The target was 3-[(3aS,4S,7aS)-7a-methyl-1,5-dioxo-octahydro-1H-inden-4-yl]propanoyl:CoA ligase from Synergistetes bacterium ADurb.BinA166, represented by a sequence that may be a single domain of the enzyme.

Target sequence: MYPQEVEAILQTHPAIEQAIVVGIPHQVNGEVPKAYVKKKQGESLTPREVIDFCKKHLAHYKVPRSVEFIDAFPLSSTGKVLRRMLKKEAASNV

Starting binder, a nanobody: QVQLQESGGGLVQAGGSLRLSCAASGSISRKSFMGWYRQAPGKQREFVAISGSTFEIYAGSVKGRFTISRDNAKNTVYLQMNSLEPEDTAVYYCNVDGSGGRYWGQGTQVTVSA

Co-folded model of the target and the binder:
């Protein structure tokens, strides 16, 4: 799965400040994408709008199956997003 | 708006144990990430442990010795620190990240004597 491509597309959206995409388990497809999205302050955006935006720019299998909004990502000591934590959290809530 | 208050720090001999607590005021989502960082004198703040809703991640240097847990009913996160070493001496900071933003506590001192 190519989370960086999906993230790059999402970050072109005018209401999105940052997006982190992780793979979560799926019975049929092995892994499917979930997007964690930080909206720009004051913006209104729904998960469906995010998914529809992705459908316009990405092949179907790359479109996130779910979207969750978050105001602060968990960070490492060096200030990088703890992607493993997001992935495990996403998998736990499937 | 969330405020965090750490407690439980102190002086302990090497090999000893301490339990840190961090109580949060205000509403905290169960999906929030609650964790602990530490800063030794002259060093950068470093990651120690973080708890999501059902899963925990530890820094390699503390894995097997430290255990993070949380009580969502009390909005409190704990750090059980066993087999303490002098290198664990630091100010320990509580952290919450998530849908409500990013928050830090003021820190609690842990000192481990040889």
């Amino acid at each position: 799965m190519y989370p960086q491509e999906v993230e790059a597309i999402l970050q072109t959206h005018p209401a999105i400040e940052q997006a982190i995409v992780v793979g979560i388990p799926h019975q049929v497809n092995g892994e499917v994408p979930k997007a964690y999205v930080k909206k720009k302050q004051g913006e209104s955006l729904t998960p469906r709008e995010v998914i529809d935006f992705c459908k316009k720019h990405l092949a179907h299998y790359k479109v996130p199956r779910s979207v969750e909004f978050i105001d602060a990502f968990p960070l490492s000591s060096t200030g990088k997003v703890l992607r493993r934590m997001l992935k495990k959290e996403a998998a736990s809530n499937v | 708006q969330v405020q965090l208050q750490e407690s439980g720090g102190g002086l302990v001999q090497a090999g000893g144990s301490l339990r840190l607590s961090c109580a949060a005021s205000g509403s905290i989502s169960r999906k929030s990430f609650m964790g602990w960082y530490r800063q030794a004198p002259g060093k950068q703040r470093e990651f120690v442990a973080i708890s999501g809703s059902t899963f925990e991640i530890y820094a390699g240097s503390v894995k097997g010795r430290f255990t993070i847990s949380r009580d969502n009913a009390k909005n409190t996160v704990y750090l059980q620190m066993n087999s303490l070493e002098p290198e664990d001496t630091a100010v320990y900071y509580c952290n919450v990240d998530g849908s409500g933003g990013r928050y830090w506590g003021q820190g609690t001192q842990v000192t481990v004597s040889a």

The site comprised target strand residue E68, a loop spanning I70 to S77, loop residue L82, and a helical face from R84 to N93. Nanobody numbering is sequential along the chain. None of these binders was made or assayed; all structures and outcomes were computed. Each round was compared with the reference, the best design up to that point.

## Round 1: I57->D

Binder I57, in CDR2, lay against target R84 and M85. In terms of target binding, I57->D presumably made the binder far inferior to the reference. The complex could not be modelled reliably. Losing a nonpolar contact may have been costly in this background, although the neighbouring R84 would ordinarily suit an acid.

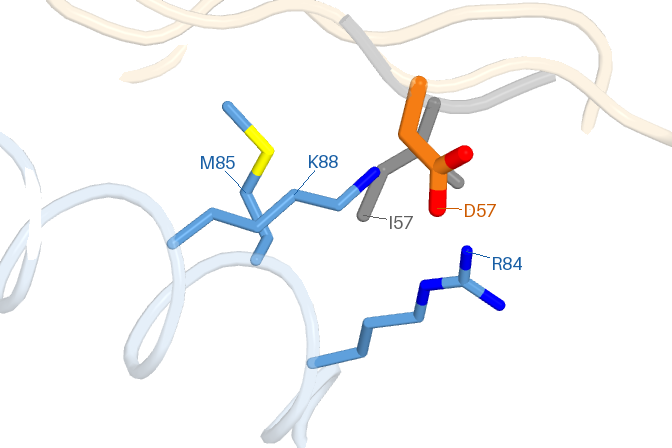
I57->D near target R84, M85 and K88, with the old side chain gray, the new one orange and target residues blue. Each close-up shows one of several predicted models, with close polar atoms joined by dashes; some don't hold up in repeat predictions, and the text doesn't count them.

## Round 2: G100->F

Binder G100, in CDR3, grazed target D71. Following G100->F, predicted binding was greatly reduced, and the binder's placement became uncertain. Glycine permits backbone conformations that other residues disfavor, and the loop may have needed that freedom or lacked room for a ring.

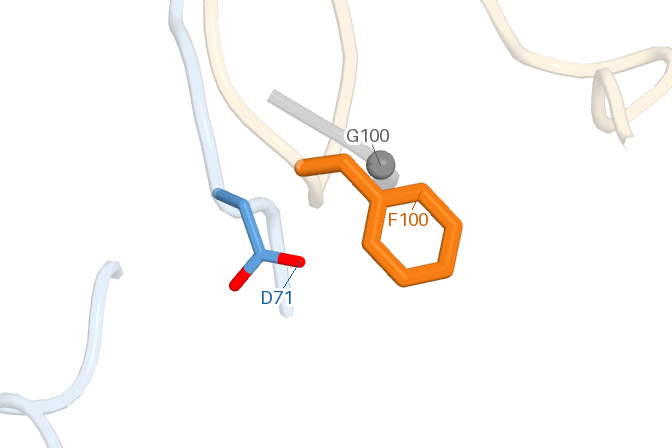
G100->F laid onto the reference pose, beside target D71.

## Round 3: G101->L

Binder G101, also in CDR3, made marginal contact with target D71 and A72. G101->L was flagged as probably much looser than the reference. No dependable pose emerged, possibly because leucine distorted this glycine-rich turn.

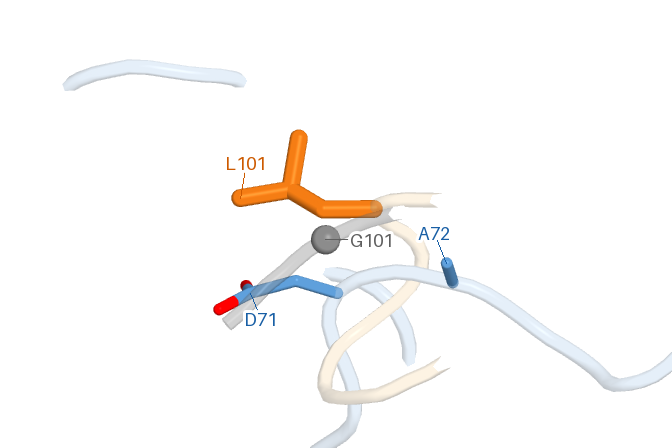
G101->L superimposed on the reference pose, near target D71 and A72.

## Round 4: F33->R

Binder F33, in CDR1, nestled against target P74, M85, L86 and E89. F33->R presumably left the binder inferior to the reference at binding the target. Its orientation was unresolved. Although arginine could in principle pair with E89, it was likely a poor replacement for an aromatic ring on this mostly nonpolar patch.

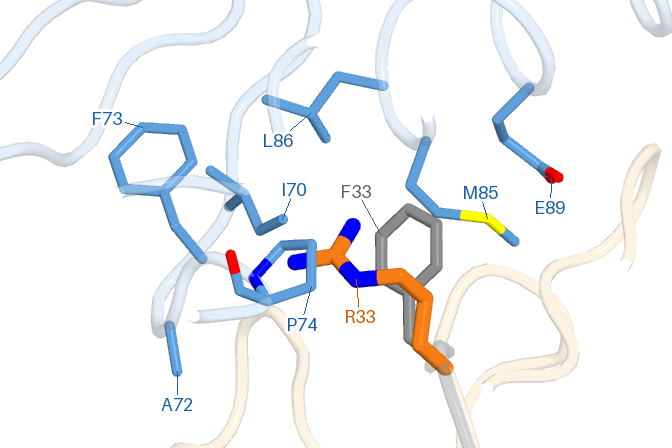
F33->R overlaid on the reference pose, with target residues including P74, M85, L86 and E89.

## Round 5: G52->R

Binder G52, in CDR2, lightly brushed target M85 and E89. After G52->R, modelled binding fell sharply, with no trustworthy arrangement of the complex. The nearby acid offered a potential partner, but there was probably too little space against the helix for a long side chain.

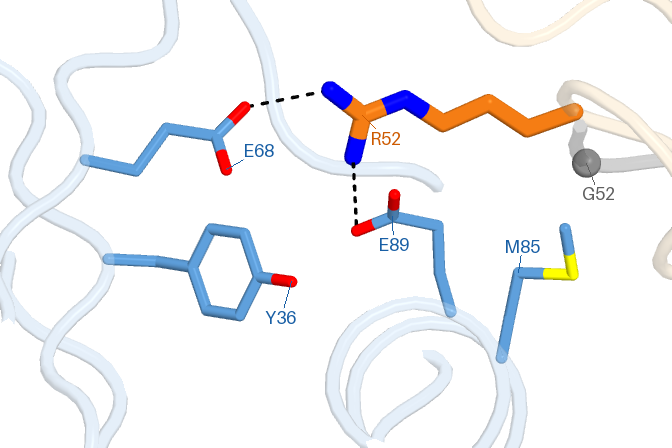
G52->R with target Y36, E68, M85 and E89.

## Round 6: S99->R

Binder S99, in CDR3, sat at the fringe of target I70 and D71. S99->R was judged probably far looser than the reference. The model did not settle on a pose. Added bulk may have disturbed the loop, outweighing any attraction to D71.

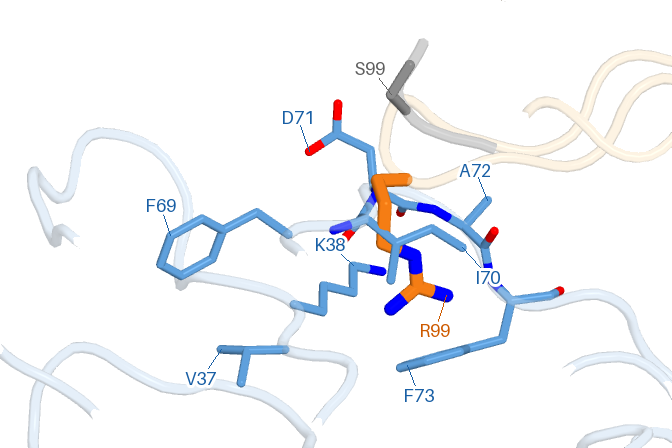
S99->R laid onto the reference pose, with target residues including I70, D71 and A72.

## Round 7: G98->K

Binder G98, in CDR3, was hydrogen-bonded backbone to backbone with target D71 and A72. For target binding, G98->K presumably made the binder much inferior to the reference. No reliable complex was obtained. Main-chain pairing requires a close approach, which a side chain here could have obstructed.

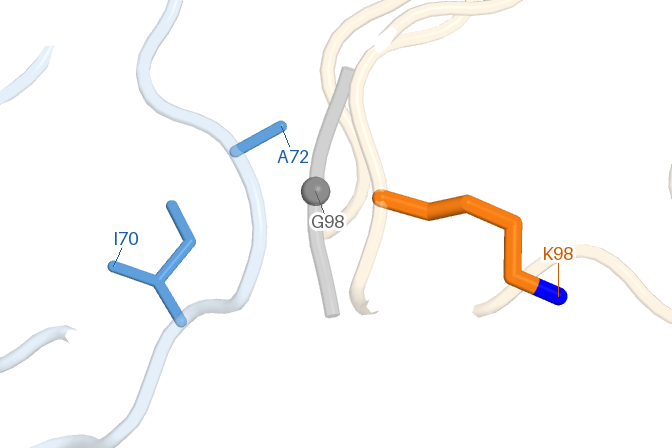
G98->K superimposed on the reference pose, near target I70 and A72.

## Round 8: G98->T/G100->R/R102->K

In the binder's CDR3, G98 paired with the backbone of target D71 and A72, G100 skimmed D71, and R102 rested on L75. Following the three substitutions, predicted binding was strongly reduced and the pose was indeterminate. Their effects could not be separated, but both replaced glycines had already proved sensitive individually.

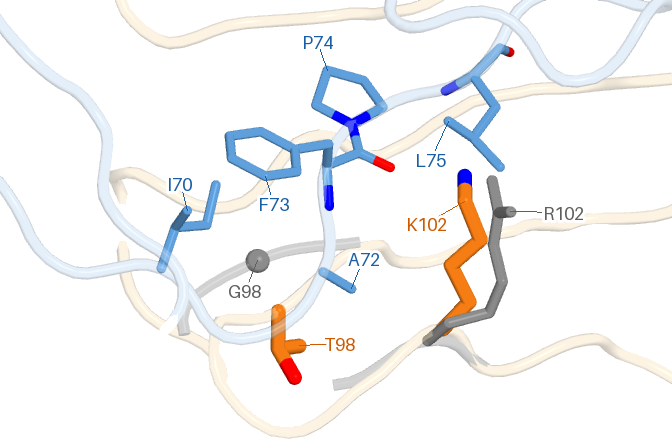
R102->K and G98->T overlaid on the reference pose, with target I70 and A72 through L75.

## Round 9: D97->S

Binder D97, in CDR3, lay against target A72, F73 and P74. D97->S was flagged as probably much tighter than the reference, and was carried forward. S97 retained only the A72 contact, but binder G100 gained a backbone hydrogen bond to target D71, and binder R102 now touched A72. A carboxylate is costly to bury against nonpolar residues, so a small, neutral serine plausibly relieved that penalty and let CDR3 seat better.

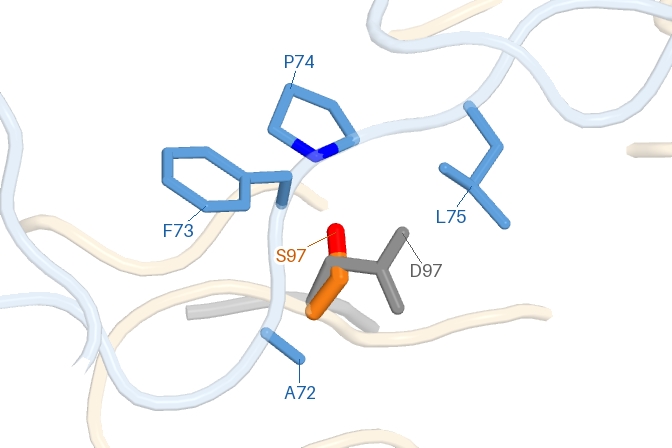
D97->S beside target A72, F73, P74 and L75.

## Round 10: G52->E/F55->E/S99->V

Binder G52 grazed target M85 and E89, CDR2 residue F55 leaned on K88 and S92, and S99 brushed I70 and D71. Together, the substitutions presumably made the binder far inferior to the reference in binding. The complex was poorly defined. Crowding at position 52 or repulsion from target E89 may have contributed, though no substitution was isolated.

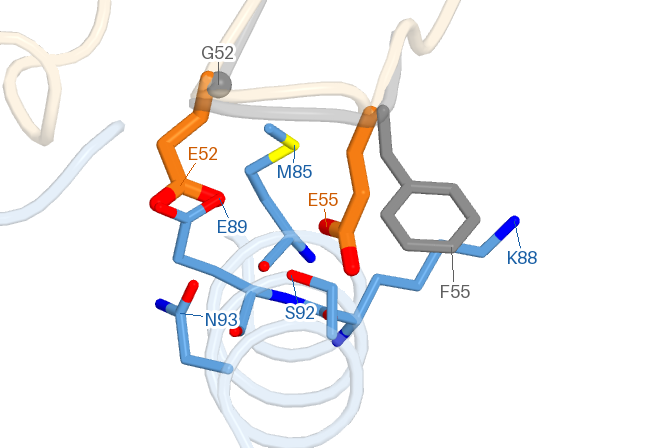
F55->E and G52->E laid onto the reference pose, with target M85, K88, E89, S92 and N93.

## Round 11: K31->Y/G98->M/R102->I

Binder K31, in CDR1, formed a salt bridge with target E68, and G98 paired with the backbone of D71 and A72. Binder R102 touched A72 and L75 and hydrogen-bonded to the F73 backbone. With all three replaced, computed binding was greatly reduced, and no credible pose remained. The new side chains could reproduce neither the salt bridge nor the arginine's hydrogen bond, although replacing G98 might alone have sufficed.

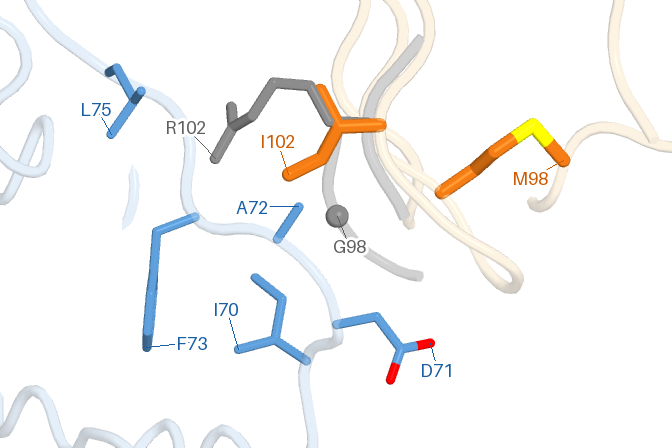
R102->I and G98->M superimposed on the reference pose, with target I70 through F73 and L75.

## Round 12: F33->V

Binder F33 covered target P74, M85, L86 and E89. F33->V was rated probably much looser than the reference and could not be placed with confidence. Taken with F33->R, this suggested that the patch needed a broad nonpolar side chain, with valine too short to bridge the target's loop and helix.

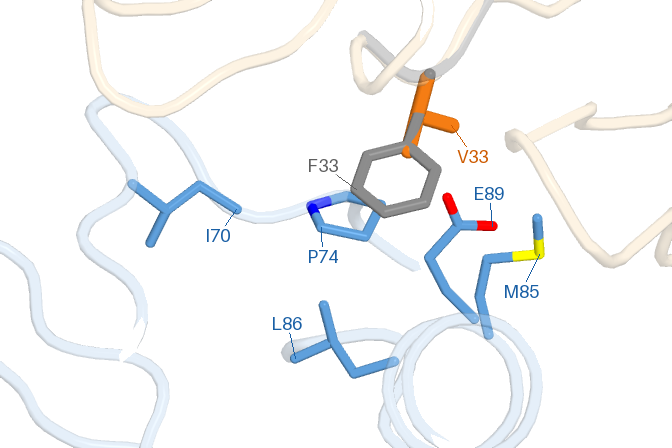
F33->V overlaid on the reference pose, with target I70, P74, M85, L86 and E89.

## Round 13: S53->D/I57->A/G98->H

Binder S53, in CDR2, hydrogen-bonded to target E89 through both backbone and side chain. Binder I57 contacted R84, M85 and K88, while G98 paired with D71 and A72. In binding terms, the combination was presumably far inferior to the reference. The pose was again uncertain. An acid facing E89 and a ring at position 98 were both plausible causes, but could not be distinguished from the trimming of I57.

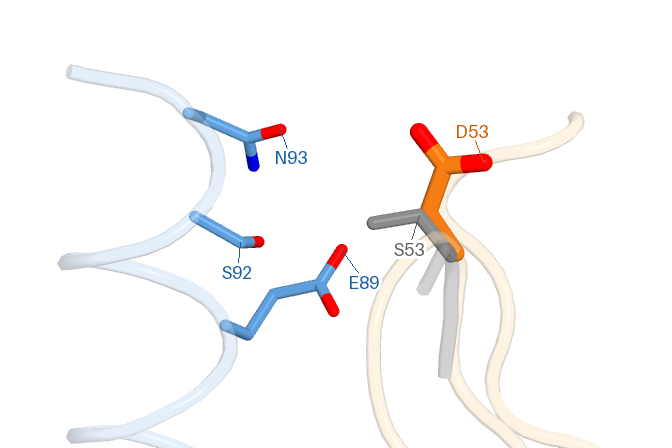
S53->D laid onto the reference pose, near target E89, S92 and N93.

## Round 14: F55->M

Binder F55 rested on target K88 and S92. Following F55->M, predicted binding was essentially unaltered, and the reference was retained. M55 touched R84 and K88. Elsewhere, binder F47 reached target S76 and binder T54 gained a backbone hydrogen bond to E89. Binder I50 exchanged M85 for P74, and G100 lost its bond to D71. These shifts apparently balanced, suggesting that a flexible nonpolar chain could stand in for the ring.

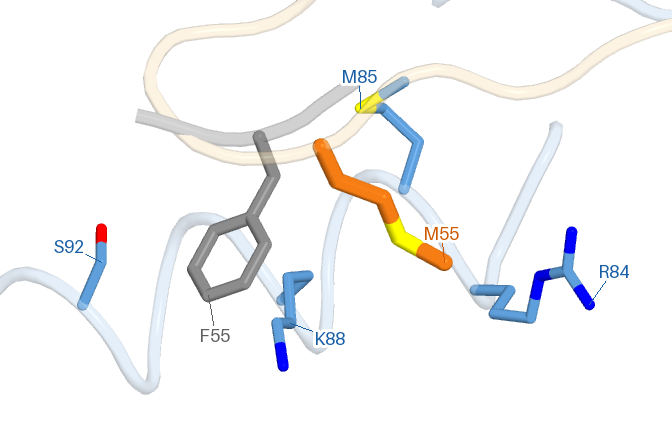
F55->M with target R84, M85, K88 and S92.

## Round 15: E56->Q

Binder E56, in CDR2, had no persistent contact with the target. E56->Q was flagged as probably tighter than the reference and was adopted, joining S97. Q56 likewise made no stable contact, so the contacts did not explain the gain. Removing the charge may have acted indirectly.

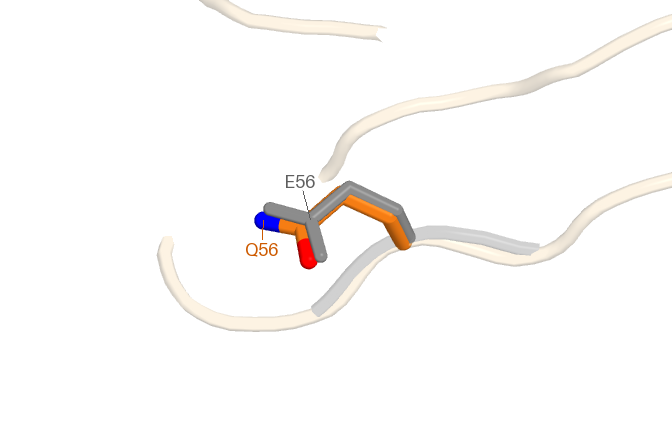
E56->Q, with no target residue close enough to be drawn.

## Round 16: G100->S

Binder G100 made only slight contact with target D71 in this reference. G100->S presumably made the binder inferior at binding the target. S100 skimmed D71 much as glycine had, leaving the loss unexplained by contacts. Since phenylalanine had also fared poorly here, the loop may have depended on glycine's conformational freedom.

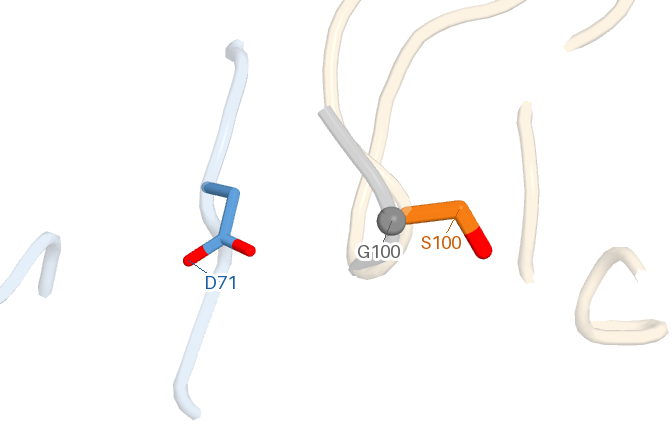
G100->S beside target D71.

## Round 17: I28->V/F55->M/I57->D

Binder I28, in CDR1, had no lasting target contact, F55 lay on target K88 and S92, and I57 touched R84, M85 and K88. Following the three substitutions, predicted binding was enhanced, and the variant became the reference. V28 remained uninvolved, and M55 kept the K88 and S92 contacts. D57 formed salt bridges with R84 and K88, while binder Q56 gained a backbone hydrogen bond to K88.

Charge pairing was a plausible source of the gain, but no substitution could be credited alone. F55->M had been neutral, and I57->D had been strongly unfavorable in the starting design. The aspartate's effect therefore seemed to depend on its background, which now included V28, M55, Q56 and S97.

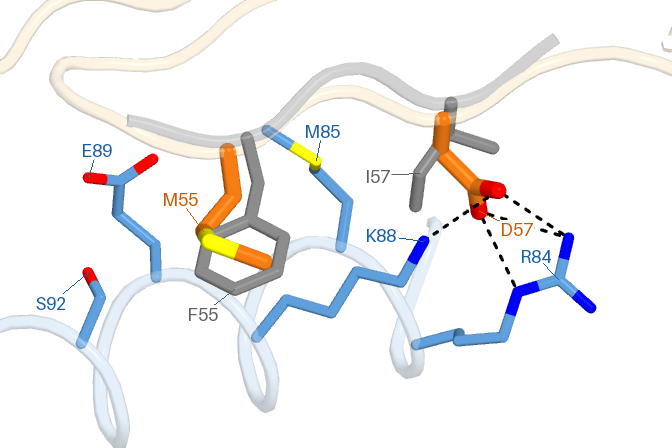
F55->M and I57->D with target R84, M85, K88, E89 and S92.

## Round 18: G52->L

Binder G52 lay in glancing contact with target M85 and E89. G52->L was judged probably far looser than the reference. L52 pressed against E89 and binder D57 gained contact with M85, but binder S53 lost its hydrogen bonds to E89, and F33 no longer touched that residue. Leucine apparently displaced better interactions. With the arginine and glutamate variants, this pointed to a size restriction regardless of charge.

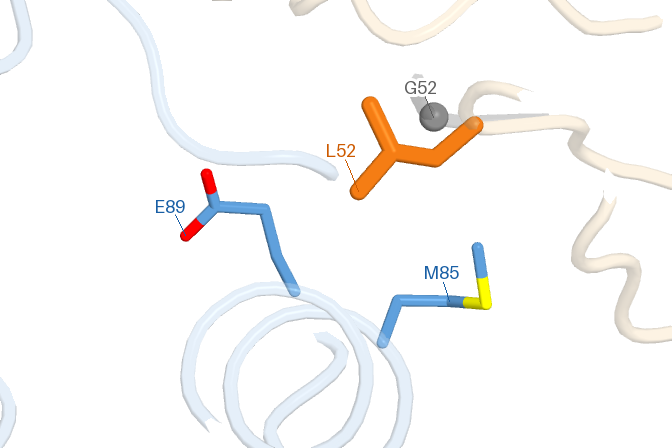
G52->L beside target M85 and E89.

## Round 19: Y58->P

Binder Y58, in CDR2, grazed target R84. Y58->P presumably left the binder inferior to the reference in binding. P58 made no consistent target contact, and binder Q56 lost its backbone hydrogen bond to K88. Proline, which is rigid and lacks an amide hydrogen, may have distorted the adjoining backbone.

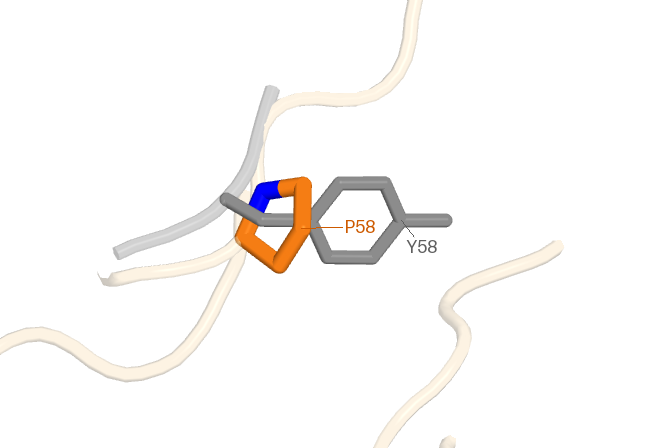
Y58->P, with no target residue near enough to be shown.

## Final design and target preferences

The best design came from round 17 and carried I28->V/F55->M/E56->Q/I57->D/D97->S. Its interface was modelled with confidence, and its predicted binding was far better than that of the starting design.

Final sequence: QVQLQESGGGLVQAGGSLRLSCAASGSVSRKSFMGWYRQAPGKQREFVAISGSTMQDYAGSVKGRFTISRDNAKNTVYLQMNSLEPEDTAVYYCNVSGSGGRYWGQGTQVTVSA

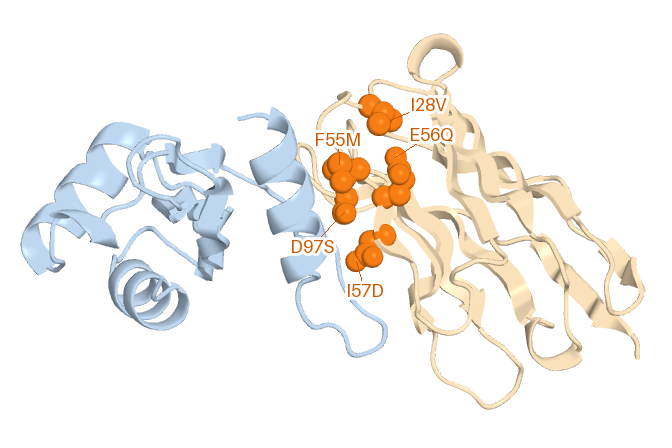
The final complex, with the target pale blue, the binder pale orange and side chains differing from the start as orange spheres.

At the target's nonpolar patch of P74, M85 and L86, the predictions favored a broad aromatic residue at binder position 33. Binder I50 and framework F47 adjoined it at target L82, while the binder's Y37 hydrogen-bonded to the L75 backbone and its F47 backbone to S77. These three residues were never varied.

Along the target loop, the predictions favored a small, neutral residue at binder position 97 and glycines at 98, 100 and 101, with G98 and G100 supplying backbone hydrogen bonds. Binder R102 contacted A72, F73 and L75, but was never replaced alone.

Along the helix, they favored glycine at binder position 52, apparently leaving room for S53 and T54 to hydrogen-bond with target E89 and S92. Phenylalanine or methionine served at 55, and glutamine was preferred to glutamate at 56. Aspartate at 57 paired with target R84 and K88, but was favorable only in the later background.

The predictions disfavored added bulk at binder positions 52 and 98 to 101, arginine or valine at 33, aspartate at 97 and proline at 58. A nearby opposite charge on the target was not by itself sufficient reason to introduce a charged side chain.